# Fitting an antibody to a helical face of TusB

How do you grip a surface where oily side chains sit right beside charged ones? Burying a hydrophobic group usually pays, but burying a charge costs it its water. That is the problem posed by our site on TusB, a protein from Vibrionaceae: helical isoleucines lie among lysines, with acidic loops nearby.

Here is the target: MLHTVTTSPFHTQSLQSCLRYISQDDEILLLQDAVFAGLRENIWSKIIKISGVKIYLLKEDLLARGIVDKVDESFEVIDYSGFVSLSVQHEAQMKWE

And here is our starting antibody Fv: VH: QVQLQESGPGLVKPSETLSLTCTVSGFSESDALFHWVRQAPGKGLEWLGVITSDGITRYNTPFTSRLTISVDTSKNQFSLKLSSVTAADTAVYYCARDDEFGDIHWGQGTLVTVSS VL: EIVLTQSPDFQSVTPKEKVTITCRASQSVKYGLHWYQQKPDQSPKLLIKHRKERASGIPSRFSGSGSGTDFTLTINSLEAEDAATYYCQQHQAAPYTFGQGTKLEIK

HC and LC mark the antibody's heavy and light chains, and numbering is sequential along each chain. All the structures and effects on binding are computed estimates, and none has been tested at the bench. Each round makes a substitution in the best design so far, the current lead.

## Around the target's helices

We begin in CDR-L3. When LC H91Y is introduced, predicted binding holds steady. The histidine only grazes target K49, while the larger tyrosine rests against target K46. That new contact brings no clear benefit, so we keep histidine.

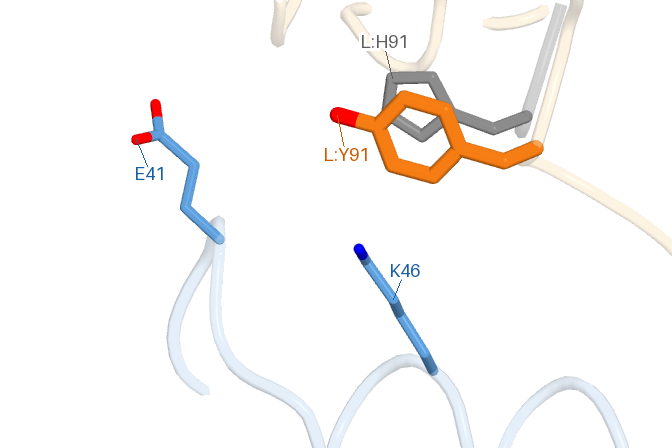
LC H91Y near target E41 and K46, with the old side chain gray, the new one orange and target residues blue. Only one of the repeated predictions is pictured each time, with dashes for its possible hydrogen bonds; the text counts only contacts that most of the models share.

In round two, HC D54N is compared with the current lead, and its modelled binding is equivalent. This CDR-H2 aspartate hydrogen-bonds to target Q16. Asparagine, its neutral counterpart, loses that bond but stays against Q16 and makes a backbone hydrogen bond to target R20. The charge seems dispensable here, though the lead stays as it is.

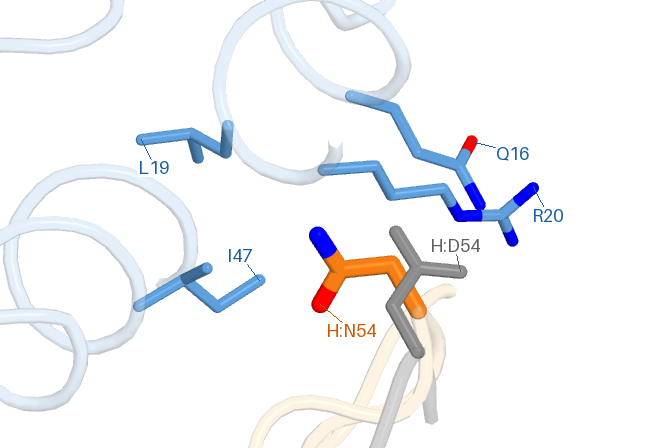
HC D54N with target Q16, L19, R20 and I47.

If we make HC L33R, the antibody is expected to bind far worse. In CDR-H1, the leucine lies against target K46 and I50; with arginine, the complex has no reliable modelled arrangement. We can only infer the cause: a long, positive side chain probably suits neither the isoleucine nor the like-charged lysine. Leucine stays.

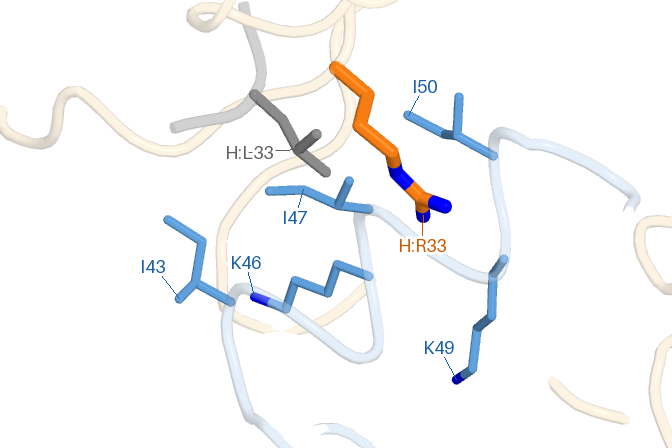
HC L33R with target I43, K46, I47, K49 and I50.

Round four evaluates HC D98W in CDR-H3, and this variant is predicted to bind about as strongly as the current lead. The salt bridge to target K46 disappears, and tryptophan merely brushes target I43. Elsewhere, LC Y96 loses its packing on target I50, while LC H91 gains hydrogen bonds to target K46 and LC Q92 gains a backbone hydrogen bond to target K49. Those gains may offset the losses. We retain aspartate.

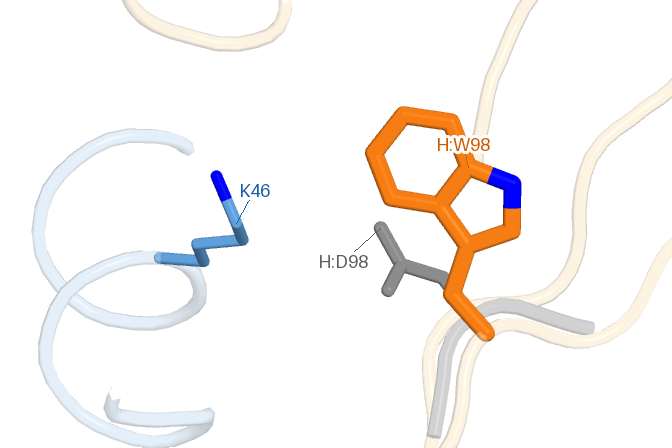
HC D98W beside target K46.

When LC Y96M goes into CDR-L3, computed binding is essentially unchanged. Tyrosine sits against target I50, whereas methionine hardly reaches it. Perhaps this matters little because heavy-chain residues also cover that isoleucine. The substitution is set aside.

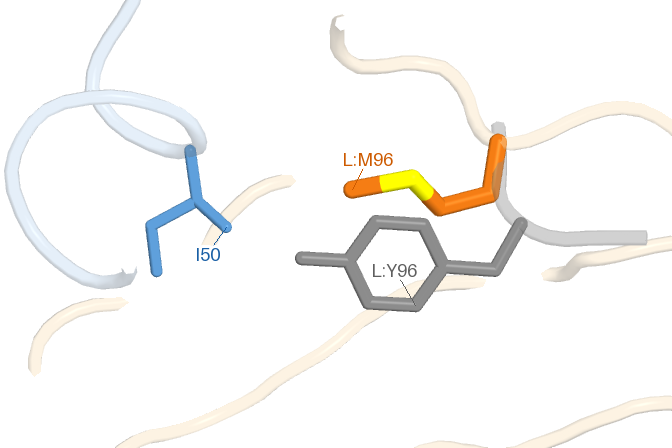
LC Y96M beside target I50.

Round six weighs HC I56L against the current lead, and its predicted binding is better. The CDR-H2 isoleucine has only a glancing contact with target L19. Leucine lightly touches target R20, I47, I50 and S51. The two are isomers, so moving the branch point may simply give a better fit, although such faint contacts don't settle the matter. We carry HC I56L forward.

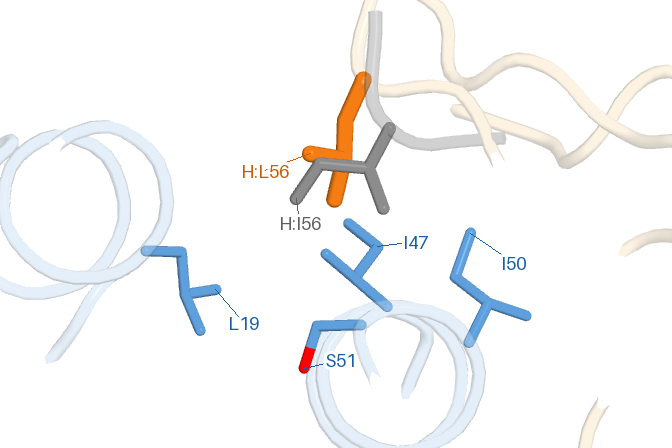
HC I56L with target L19, I47, I50 and S51.

## The light-chain side of the interface

If LC K30Y is made, the model says the antibody will bind better. The CDR-L1 lysine lies against target E73 and S74 and hydrogen-bonds to the E73 backbone. Tyrosine keeps only the packing on E73, but the wider interface shifts. LC Y31 moves from target E73 to R40, LC H50 meets target E41, and HC D31 meets target W44. Backbone hydrogen bonds from HC D54 to target R20 and HC D99 to target K46 are lost. The benefit may come from this resettling as much as from the ring itself. LC K30Y joins the lead.

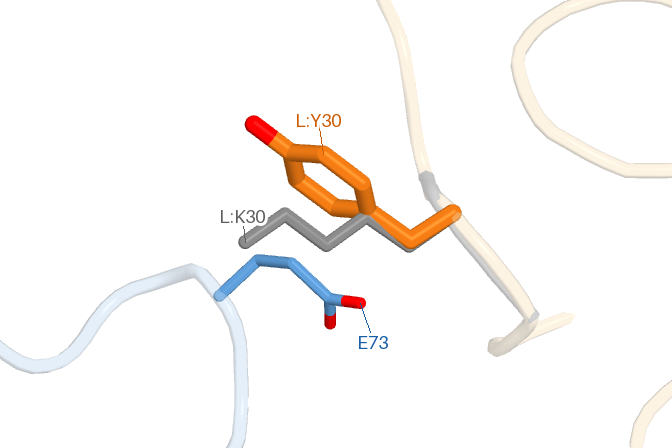
LC K30Y near target E73, with the old binder laid onto the new pose.

Round eight evaluates LC Q92R, which is predicted to bind far more weakly than the current lead. The CDR-L3 glutamine skims target K49 and S74. Arginine settles against S74, and HC D31 loses contact with target W44. Extra bulk and positive charge near target K49 could be unwelcome, but the contacts alone don't explain so large a drop. We keep glutamine.

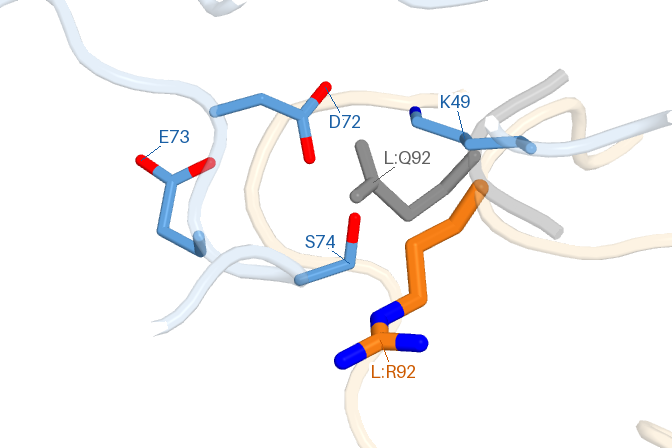
LC Q92R with target K49, D72, E73 and S74.

When LC H50R is introduced in CDR-L2, predicted binding declines. Both side chains lie against target E41, and you might expect arginine to form a salt bridge there. None appears, although HC R58 gains a hydrogen bond to the backbone of target K49. Arginine may be paying to shed water without the geometry to pair its charge. Histidine remains.

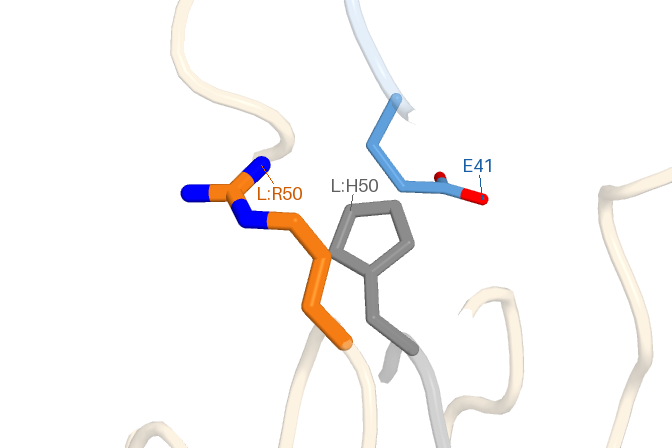
LC H50R beside target E41.

In round ten, LC A94F is set against the current lead, and its modelled binding comes out better. The small CDR-L3 alanine makes no lasting contact, but phenylalanine reaches target K49 and I50. A ring plausibly suits both the isoleucine and the hydrocarbon stem of the lysine. Meanwhile, HC R58 gains packing on target I50 and a hydrogen bond to the K49 backbone, and LC H50 gains one to target E41. HC D31 lets go of target W44. We adopt LC A94F.

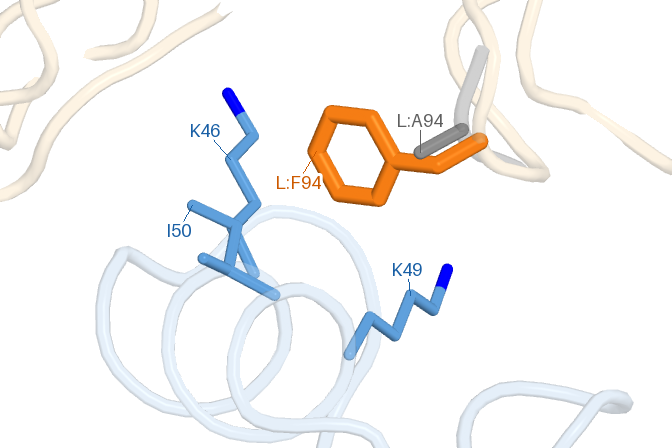
LC A94F with target K46, K49 and I50.

## Outlying heavy-chain positions and light-chain contacts

If we make HC F101D, the antibody is expected to bind equally well. Trading an aromatic ring for an acid is chemically drastic, yet neither residue at this CDR-H3 position stays in contact with TusB, which probably explains the indifference. The lead is unchanged.

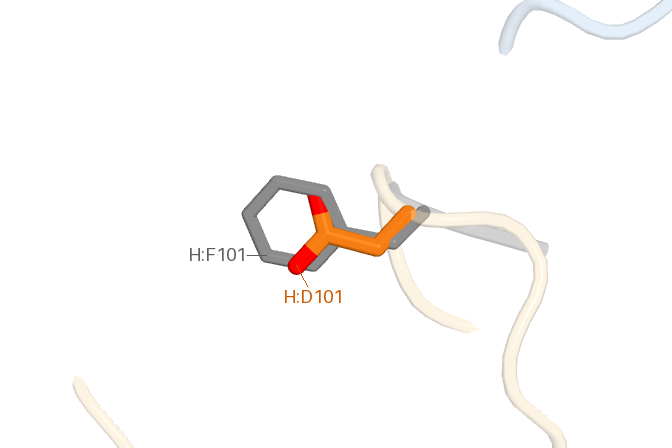
HC F101D, with no target residue close enough to be drawn.

Round twelve evaluates LC H50F, and its predicted binding matches that of the current lead. Histidine now both touches target E41 and hydrogen-bonds to it; phenylalanine preserves only the packing. Taken with the arginine result, this suggests that a compact ring matters more here than the hydrogen bond. We stay with histidine.

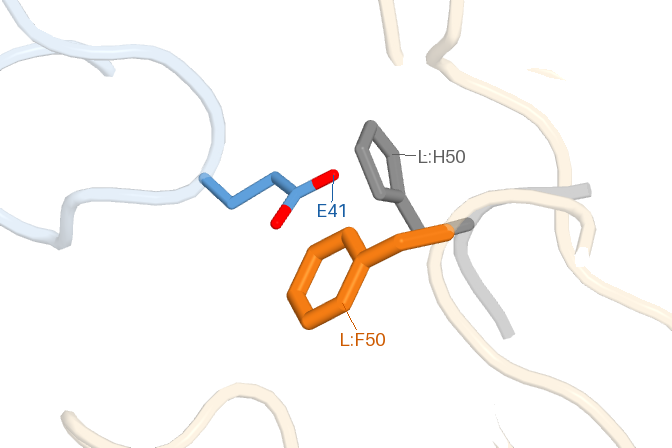
LC H50F beside target E41.

When HC S28T enters CDR-H1, computed binding stays level. Threonine adds a methyl group, but neither residue engages the target consistently, so the addition presumably has nothing to act on. Serine stays.

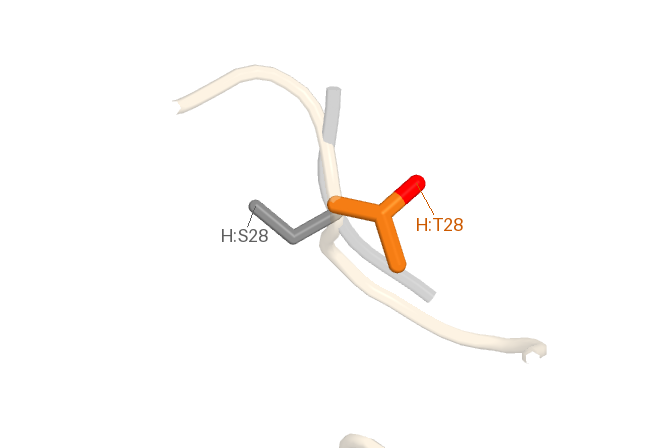
HC S28T, with no target residue near enough to show.

## Beside target I50

Round fourteen compares LC F94D with the current lead, and its predicted binding is far worse. The ring's contacts with target K49 and I50 vanish, and aspartate finds no stable partner despite the nearby lysine. HC D31 regains target W44, which does not rescue the design. Alanine and aspartate both fall short of phenylalanine, suggesting that this position rewards hydrophobic reach. We keep the ring.

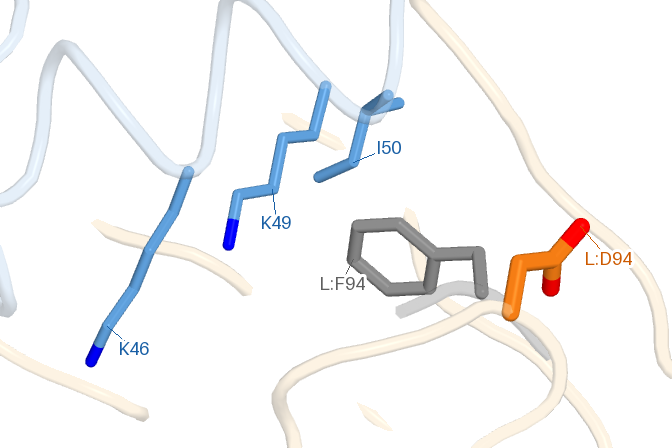
LC F94D with target K46, K49 and I50.

If HC T57Q is made in CDR-H2, the antibody is predicted to bind about as well as before. Threonine and glutamine each just graze target I50, so the extra length seems to add nothing. Threonine is retained.

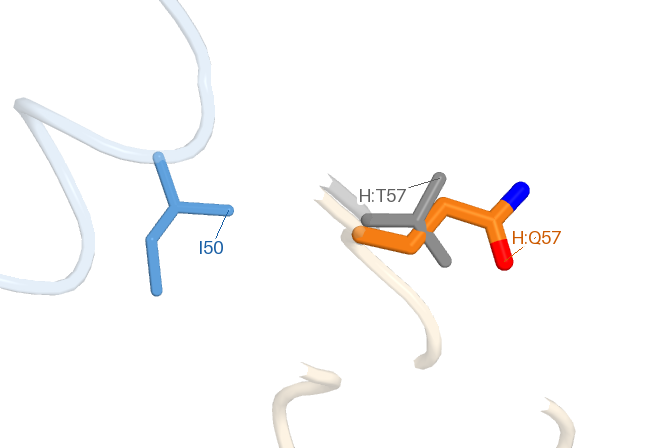
HC T57Q beside target I50.

## The whole interface

The best design combines HC I56L with LC K30Y/A94F. It is predicted to bind far better than the starting antibody, and its interface is modelled with confidence.

Here is its sequence: VH: QVQLQESGPGLVKPSETLSLTCTVSGFSESDALFHWVRQAPGKGLEWLGVITSDGLTRYNTPFTSRLTISVDTSKNQFSLKLSSVTAADTAVYYCARDDEFGDIHWGQGTLVTVSS VL: EIVLTQSPDFQSVTPKEKVTITCRASQSVYYGLHWYQQKPDQSPKLLIKHRKERASGIPSRFSGSGSGTDFTLTINSLEAEDAATYYCQQHQAFPYTFGQGTKLEIK

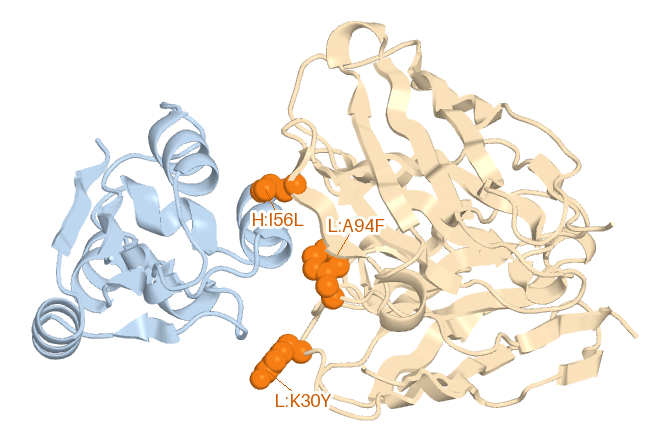
The whole final complex, with the target pale blue, the binder pale orange and the side chains that differ from the start as orange spheres.

So what does TusB want from a binder? The predictions favor hydrophobic cover around target I50, supplied by HC L33, HC V50 and LC F94, with HC T52 alongside and HC R58 bonding to the target backbone. They prefer leucine to isoleucine at HC 56 and tyrosine to lysine at LC 30. At LC 50, facing target E41, either histidine or phenylalanine serves.

Polar contacts surround that center. LC Q92 hydrogen-bonds to target K49 and D72, while HC D54 and HC D98 form salt bridges with target R20 and K46, respectively. Each aspartate could be replaced in the starting design without clear cost, so neither is shown to be essential.

The predictions argue against arginine at HC 33, LC 50 or LC 92, and against aspartate at LC 94. Charged as this surface is, they favor well-fitted leucines and aromatic rings over new charges at the interface.